Swaps in a minibinder against the GTPase RsgA

The target was the small ribosomal subunit biogenesis GTPase RsgA from Chloroflexota.

Target sequence: MEEHKTHGLIIKAQSGFFWVETGAGIVVCQLRGKLKQGKATGDIAALGDHVEITILPDKSGVIESVEERKQAITRLDPRPQGEYQQILLANADQAIFVFACANPNPKLKMLDRFLVVAEKQKIPPIIVANKIDLVDDAKNIFGLYETLGYRVIYTSTKNNIGIAEIKNQLQNKISALAGPSGVGKSSLLNAIQNGLGLAVNEISKAMNKGKHTTVTREMFKLDDGGYVADTPGWKSLGLWDTEPEEMDAYFPELKNLVSQCQFSNCTHQHEPNCAVLKALKENKIHQDRYDSYIKLRSGKAYS

Starting binder sequence: GFDEELEEILAEVMRQADEQGMPEGDLQEEIDLAINEQAVRVFNAARAQGLSREEARAESHRFMQRAYAMAAEMMRRRR

Predicted structure:
Amino acid sequence: MEEHKTHGLIIKAQSGFFWVETGAGIVVCQLRGKLKQGKATGDIAALGDHVEITILPDKSGVIESVEERKQAITRLDPRPQGEYQQILLANADQAIFVFACANPNPKLKMLDRFLVVAEKQKIPPIIVANKIDLVDDAKNIFGLYETLGYRVIYTSTKNNIGIAEIKNQLQNKISALAGPSGVGKSSLLNAIQNGLGLAVNEISKAMNKGKHTTVTREMFKLDDGGYVADTPGWKSLGLWDTEPEEMDAYFPELKNLVSQCQFSNCTHQHEPNCAVLKALKENKIHQDRYDSYIKLRSGKAYS
Amino acid sequence: GFDEELEEILAEVMRQADEQGMPEGDLQEEIDLAINEQAVRVFNAARAQGLSREEARAESHRFMQRAYAMAAEMMRRRR
Repeated sequence: MEEHKTHGLIIKAQSGFFWVETGAGIVVCQLRGKLKQGKATGDIAALGDHVEITILPDKSGVIESVEERKQAITRLDPRPQGEYQQILLANADQAIFVFACANPNPKLKMLDRFLVVAEKQKIPPIIVANKIDLVDDAKNIFGLYETLGYRVIYTSTKNNIGIAEIKNQLQNKISALAGPSGVGKSSLLNAIQNGLGLAVNEISKAMNKGKHTTVTREMFKLDDGGYVADTPGWKSLGLWDTEPEEMDAYFPELKNLVSQCQFSNCTHQHEPNCAVLKALKENKIHQDRYDSYIKLRSGKAYS
Repeated sequence: GFDEELEEILAEVMRQADEQGMPEGDLQEEIDLAINEQAVRVFNAARAQGLSREEARAESHRFMQRAYAMAAEMMRRRR
């Protein structure tokens, strides 16, 4: 009678401990030993996992099982034990990519890489164009992505623009947050919910301090429902096992044209009667997007 | 090979980081990016040599393990 089974959501993970949110509160758990005996190719339990736990008489918990994940944000696990994929966040409903319109200037090639990763991992991306108060027309910078079918939310924390829209987008969803330094993530999050940006920033600093392993992973509950987690390292995710031939599938504006190419294995670089090259010449594909395709297809950054 | 090329890339990344006073978190992100881009080249080379997708994944994964060990040693010598 003193041991209770219940279900919960992992909202924090650190050093083999898991904070599981249940209907009755947060229970600090460890994995049941039998779960560790399997030959898993990735994390047994991770941030965002739904779990069944047993609550012990001392109010600690034991994770009995991990429910099947709907999706996950993963990266190659460099640990020596031979695990191939580290789970950064399980069951993410969307990825939120925050870029500033200025200070810093938007790194759109980084955004293109983020979008490719999101397409490959099948995580719906949302672009936040922040600091719109610093430019005359943010749509001249980010409007391209709307034409590609991506949702763009234009924000200014200084002028309180777009805050209601991003709050609505986050409601009742598990959201992965990413973006380069200085784009205003902390101020945006604080505008959404008091204190949120400070809390997220502290965890992000801890995750970035060490070597390639993270010490603590945490997601933060939103007052109106849903969770936000910072997911650093998006530019290193998901492309290490990507065939060059599949890269065009991760660019919506190329994907819709590839069946019109003369050759089924067209690289969209040199082939005669290439629909992608034709569209590029006709300015139906933006040159910077094509350049990102070429760079990502080759895997070259420094040669 | 790929390991020697990566070492050159990482040395340049670290040299530029020192010149610019780059925060440690930003440096780690640049190291992660460099390693992952080189791992893509390892994978593509393995596939071009006729290795299966699974074999190429294993090659790339082993490269990444060596790469992170290399980066850690280079960071240690930097200090």

All structures and changes in binding described here were predicted by computation, not measured.

The first variant changed binder arginine 41 to aspartate and phenylalanine 43 to leucine, and showed a loss of predicted affinity against the starting design, the initial baseline. In the binder's second helix, Arg41 had rested against target Gly299 and Lys300, and Phe43 against target Asp241 and Glu243. The variant could not be placed reliably on the target, so neither the charge reversal nor the lost ring could be singled out.

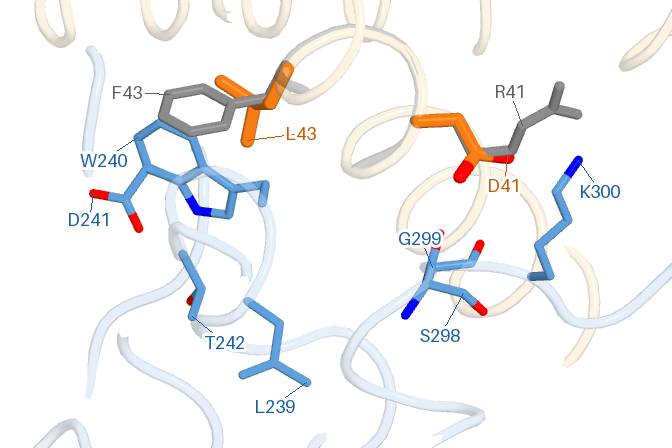
Arginine 41 to aspartate and phenylalanine 43 to leucine, overlaid on the earlier pose, with old side chains gray, new ones orange and target residues, including Asp241, Gly299 and Lys300, blue. The close-ups each come from a single predicted structure, whose polar contacts are dashed; the text counts only contacts that most of the models share.

Swapping glutamate 29 to glutamine and methionine 64 to isoleucine destabilized the modelled complex. Binder Glu29 had formed a salt bridge with target Lys235, while Met64, in the binder's third helix, had touched target Leu76. No dependable pose emerged. Glutamine lacks the charge for that bridge, and branched isoleucine has less reach than methionine, so either might have contributed.

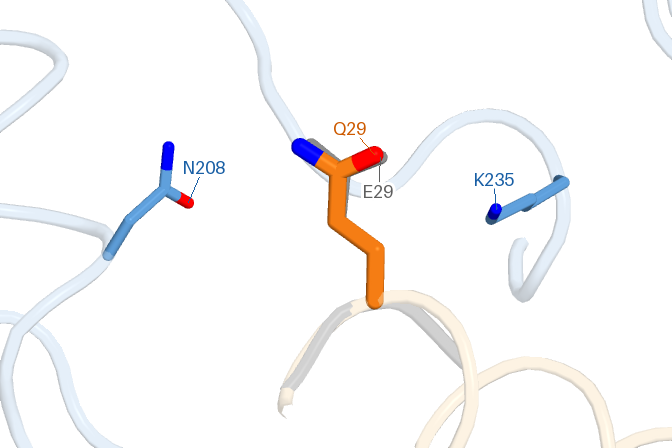
Glutamate 29 to glutamine, overlaid on the earlier pose beside target Asn208 and Lys235.

Changing phenylalanine 43 to tyrosine and tyrosine 68 to valine left predicted binding about the same. Binder Tyr43 kept the ring's contacts with target Asp241 and Glu243 and added a hydrogen bond to the latter, while the smaller Val68 still reached target Pro78. Elsewhere, binder Asp32 gained a salt bridge to target Lys211, and binder Arg53 lost one to target Glu246. Both swaps may have been tolerated, or their effects may have cancelled. Neither was kept.

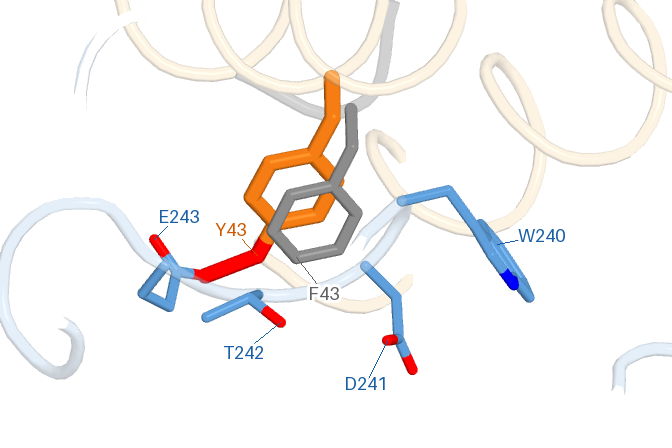
Phenylalanine 43 to tyrosine, with target Trp240 through Glu243.

The variant with glutamine 28 to aspartate and arginine 41 to methionine underperformed the baseline in predicted binding. Binder Gln28 had no consistent partner, whereas Arg41 had lain against target Gly299 and Lys300. Methionine is long like arginine but uncharged, and together the swaps made the binder more negative. With the new pose uncertain, the contacts offered no explanation.

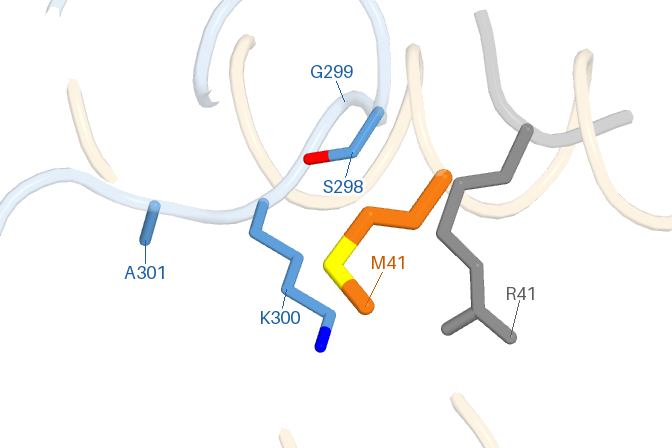
Arginine 41 to methionine, with target Ser298 through Ala301.

Compared with the baseline, the binder carrying leucine 33 to tyrosine lost predicted affinity. Binder Leu33 had nestled against target Arg113 and Lys235, whose long hydrocarbon stems can offer a nonpolar surface. A larger, rigid ring may have fitted poorly there, although no trustworthy pose was available to confirm this.

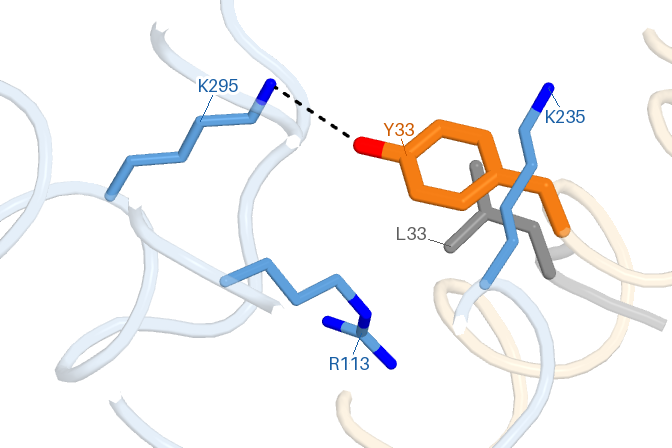
Leucine 33 to tyrosine, with target Arg113, Lys235 and Lys295.

Together, glutamate 37 to proline and arginine 41 to glutamate were predicted to destabilize the complex. The original binder residues had covered the target stretch from Gly299 to Ala301, and their replacements could not be confidently located. Proline lacks the backbone hydrogen that a helix needs and may have distorted the second helix, but the charge reversal could also have been responsible.

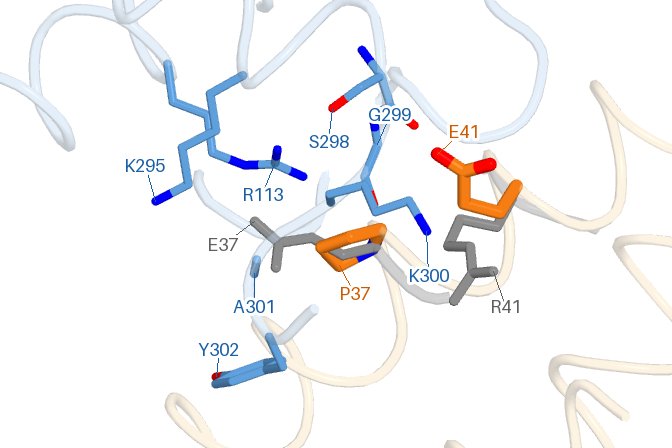
Glutamate 37 to proline and arginine 41 to glutamate, overlaid on the earlier pose near target Arg113 and Ser298 through Tyr302.

Swapping asparagine 44 to glutamine made predicted binding much stronger, and this variant became the baseline. Binder Asn44 had simply leaned on target Pro244. Gln44 kept that contact and formed hydrogen bonds to the backbone of target Thr242 and Arg297, suggesting that one extra methylene let the amide link two separate stretches of the target. Binder Phe43 also gained contact with target Thr242, binder Asn36 bonded to the backbone of target Ser236, and binder Arg53 traded its salt bridge with target Glu246 for one with Asp241.

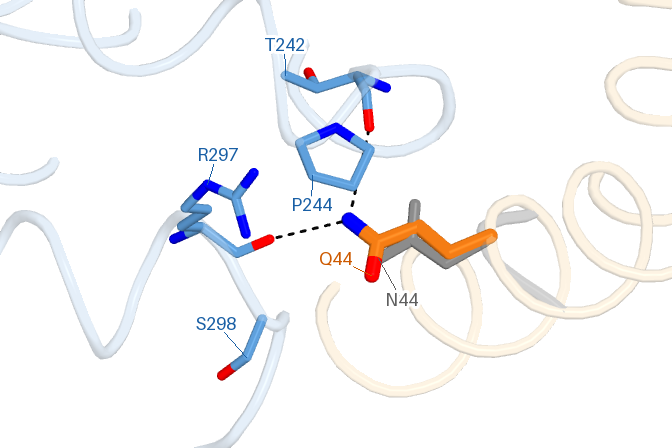
Asparagine 44 to glutamine, with target Thr242, Pro244, Arg297 and Ser298.

With aspartate 26 to tyrosine and glutamine 44 to tryptophan, computed binding fell far short of the new baseline. Binder Asp26 had been hydrogen bonded to target Ser181, and Gln44 to the target backbone. The variant had no reliable placement. Bulky tryptophan probably could not reproduce the amide's bonds, though the swap at position 26 may have shared the cost.

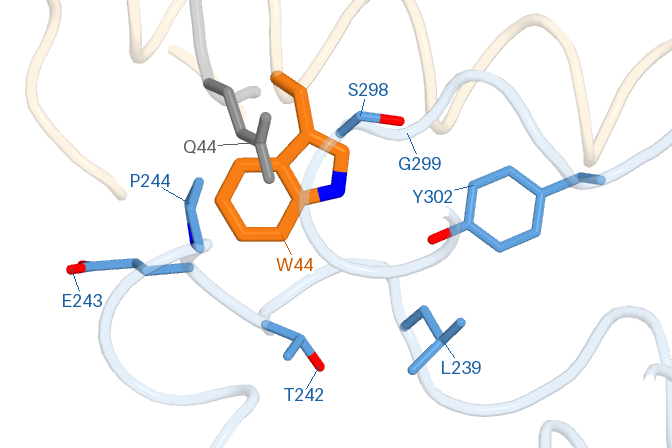
Glutamine 44 to tryptophan, with target residues including Thr242, Pro244 and Ser298.

The binder carrying phenylalanine 43 to serine and alanine 58 to leucine showed a large loss of predicted affinity. Binder Ser43 made a hydrogen bond to the backbone of target Trp240 but gave up the ring's packing along Asp241 to Glu243. Binder Gln44 also lost its bond to target Thr242, and binder Arg53 shifted from target Asp241 back to Glu246. Position 58 made no lasting target contact before or after, so the missing ring was the likelier cause.

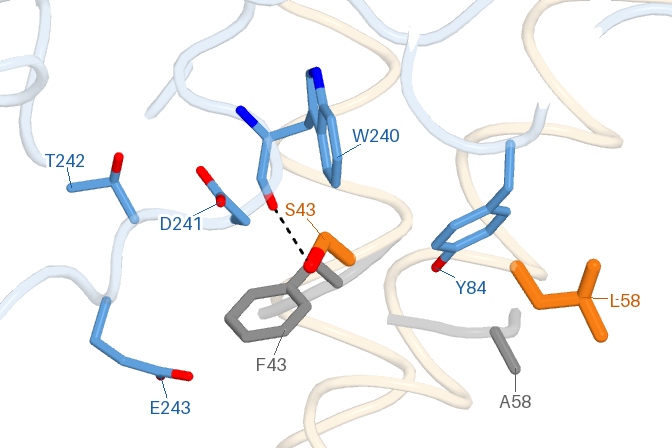
Phenylalanine 43 to serine and alanine 58 to leucine, with target Tyr84 and Trp240 through Glu243.

Changing glutamate 30 to glutamine and serine 60 to glycine made the modelled complex less stable. Binder position 30 lost its salt bridge with target Lys235, and Gly60 only grazed target Trp240, where serine had packed. Binder Val40, Arg41 and Gln44 lost contacts too, with target Leu239, Gly299 and Thr242 respectively. The missing charge, glycine's tendency to loosen a helix, or both could have accounted for this.

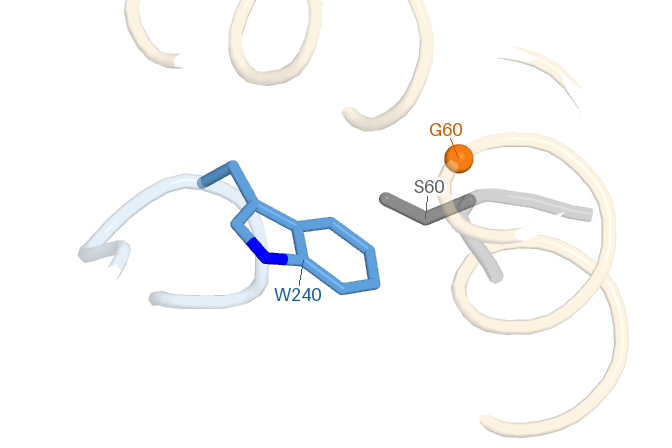
Serine 60 to glycine, beside target Trp240.

The single swap of asparagine 36 to aspartate made predicted binding weaker. Binder Asn36 had formed hydrogen bonds with target Arg113 and the backbone of Ser236. Asp36 instead formed a salt bridge with Arg113, stayed against Ser236, and touched target Trp240 while bonding to its backbone. These seemingly favorable contacts did not explain the loss. One possibility was that partly burying a charge cost more than the bridge returned.

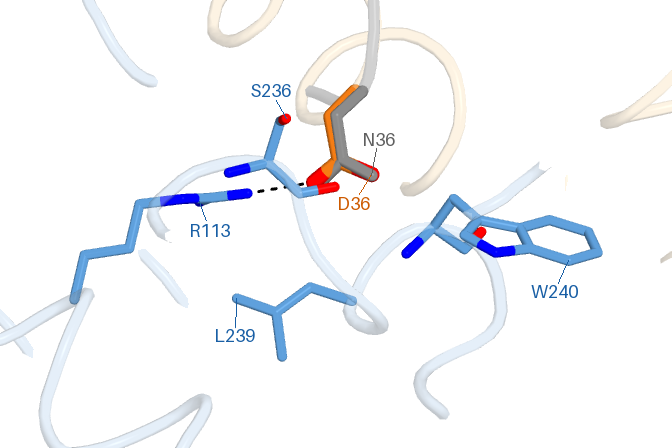
Asparagine 36 to aspartate, with target Arg113, Ser236, Leu239 and Trp240.

The phenylalanine 43 to valine variant greatly underperformed the baseline in predicted binding. Where the ring had lain along target Asp241, Thr242 and Glu243, valine only brushed Trp240 and Glu243. As with serine, the links from binder Gln44 to target Thr242 and from binder Arg53 to target Asp241 disappeared. This swap isolated position 43, and suggested that its ring both supplied packing and steadied the neighboring polar contacts.

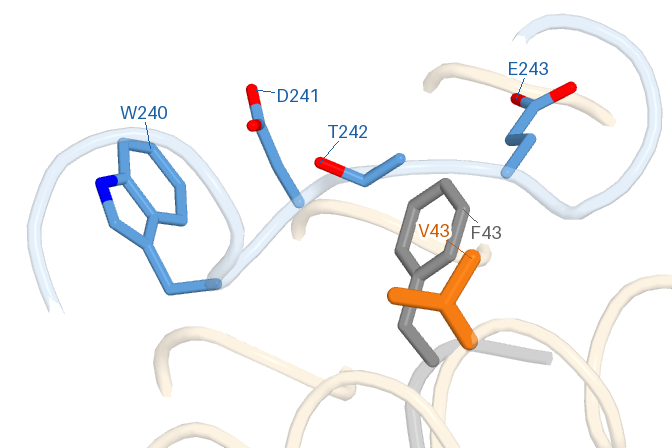
Phenylalanine 43 to valine, with target Trp240 through Glu243.

Relative to the baseline, histidine 61 to tryptophan lowered predicted affinity. Binder His61, in the third helix, had sat against target Leu76 and Tyr84 with a hydrogen bond to the backbone of Asp77. Tryptophan spread across target Leu76, Pro78, Arg79, Gly82, Glu83 and Trp240, but lacked that bond and the Tyr84 contact. Broader coverage apparently did not make up for the smaller ring's specific fit.

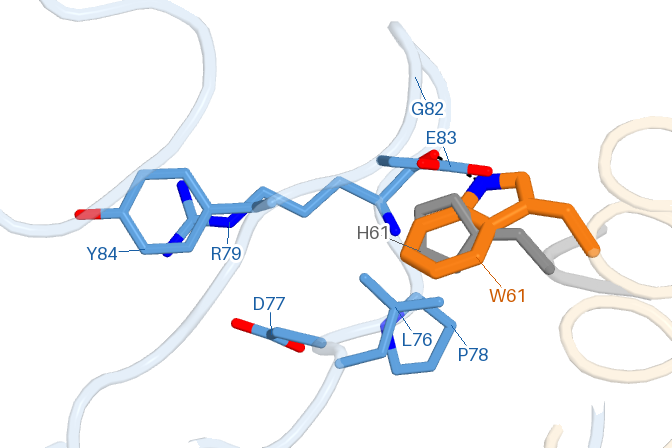
Histidine 61 to tryptophan, with target Leu76 through Arg79 and Gly82 through Tyr84.

Swapping asparagine 36 to tyrosine and valine 40 to glutamine stabilized the predicted complex, and both joined Gln44 in the baseline. Binder Tyr36 gave up asparagine's hydrogen bonds for new ones to target Arg75 and the backbone of Leu76, while packing against target Ser236 and Trp240. Binder Gln40 preserved valine's contacts with target Leu239, Trp240 and Gly299 and added a bond to the backbone of Leu296. Both longer side chains seemed to reach new polar partners without sacrificing packing, but their contributions could not be separated.

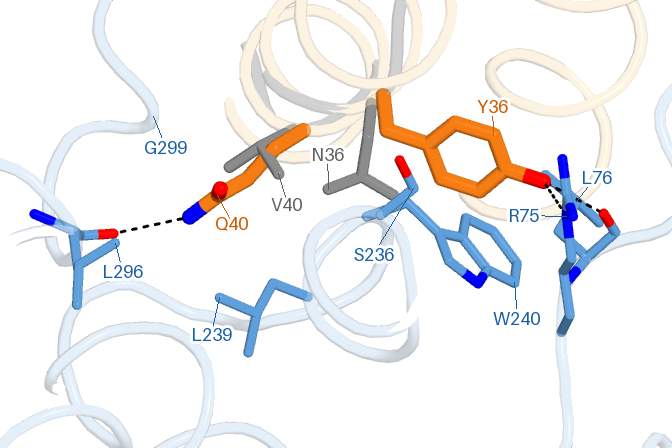
Asparagine 36 to tyrosine and valine 40 to glutamine, with target residues including Arg75, Leu76, Trp240 and Leu296.

Changing arginine 57 to leucine weakened computed binding. Binder Arg57 had lain against target Trp240 and formed a salt bridge with Asp241. Leucine touched both, as well as target Tyr84, but could not pair with the charge, and binder Ser60 lost its contact with target Trp240. This site appeared to suit a long, positively charged side chain better than a purely nonpolar one.

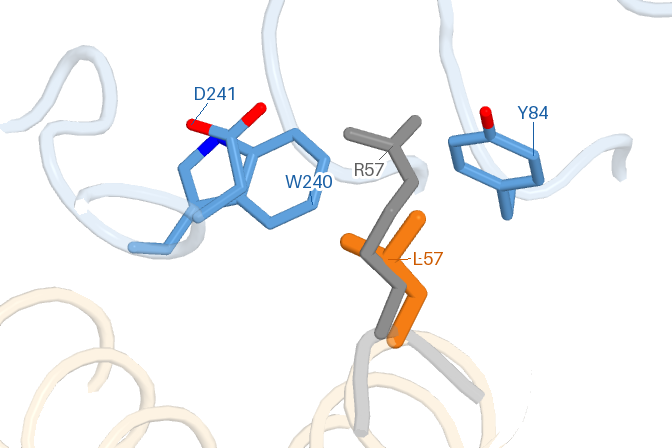
Arginine 57 to leucine, with target Tyr84, Trp240 and Asp241.

The variant combining tyrosine 36 to phenylalanine with serine 60 to methionine fell far below the baseline in predicted binding. Binder Phe36 still met target Ser236 and Trp240, and also Gly238, but without the hydroxyl it lost the bonds to target Arg75 and Leu76. Binder Met60 touched target Trp240 as serine had, while binder Arg57 no longer did. The lost bonds and crowding by methionine were both plausible causes.

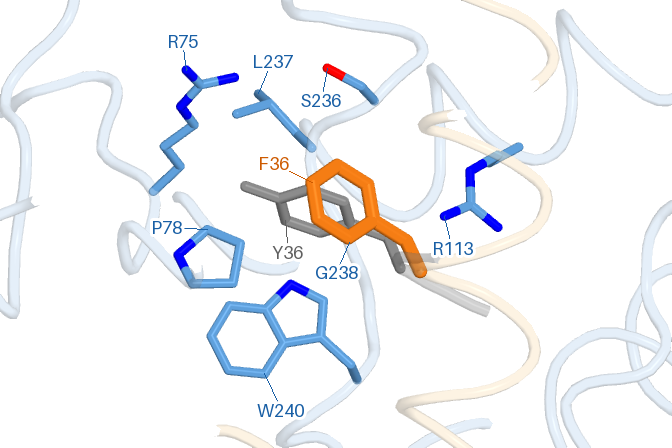
Tyrosine 36 to phenylalanine, with target residues including Arg75, Ser236, Gly238 and Trp240.

The best design overall carried asparagine 36 to tyrosine, valine 40 to glutamine and asparagine 44 to glutamine. It was predicted to bind far better than the starting design, and its interface was modelled with confidence.

Final binder sequence: GFDEELEEILAEVMRQADEQGMPEGDLQEEIDLAIYEQAQRVFQAARAQGLSREEARAESHRFMQRAYAMAAEMMRRRR

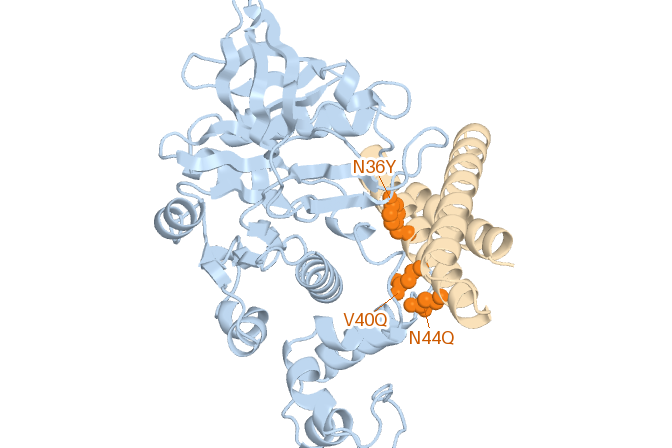
The whole final complex, with the target pale blue, the binder pale orange and the side chains that differ from the start as orange spheres.

The predictions favored a binder whose second helix packed along target Leu239 to Pro244 and reached the target backbone with hydrogen bonds. The clearest preferences were glutamine at binder position 44 and an aromatic ring at 43, where phenylalanine was retained and tyrosine appeared tolerable. Tyrosine at 36 and glutamine at 40 were favored as a pair. Around this core, the models preferred leucine at 33 against target Arg113 and Lys235, arginine at 57 against target Trp240 and Asp241, and histidine at 61 beside target Asp77 and Tyr84. Weaker evidence, from paired swaps only, supported keeping the binder's glutamates at 29 and 30 near target Lys235, its arginine at 41 and its serine at 60.

The predictions disfavored small side chains at binder position 43, aspartate at 36, leucine at 57 and bulkier replacements at 33 and 61. Proline at 37 and tryptophan at 44 were also suspect, though neither was tried alone. Touching more of the target was not enough: predicted binding improved when the swaps kept existing packing and reached new backbone partners.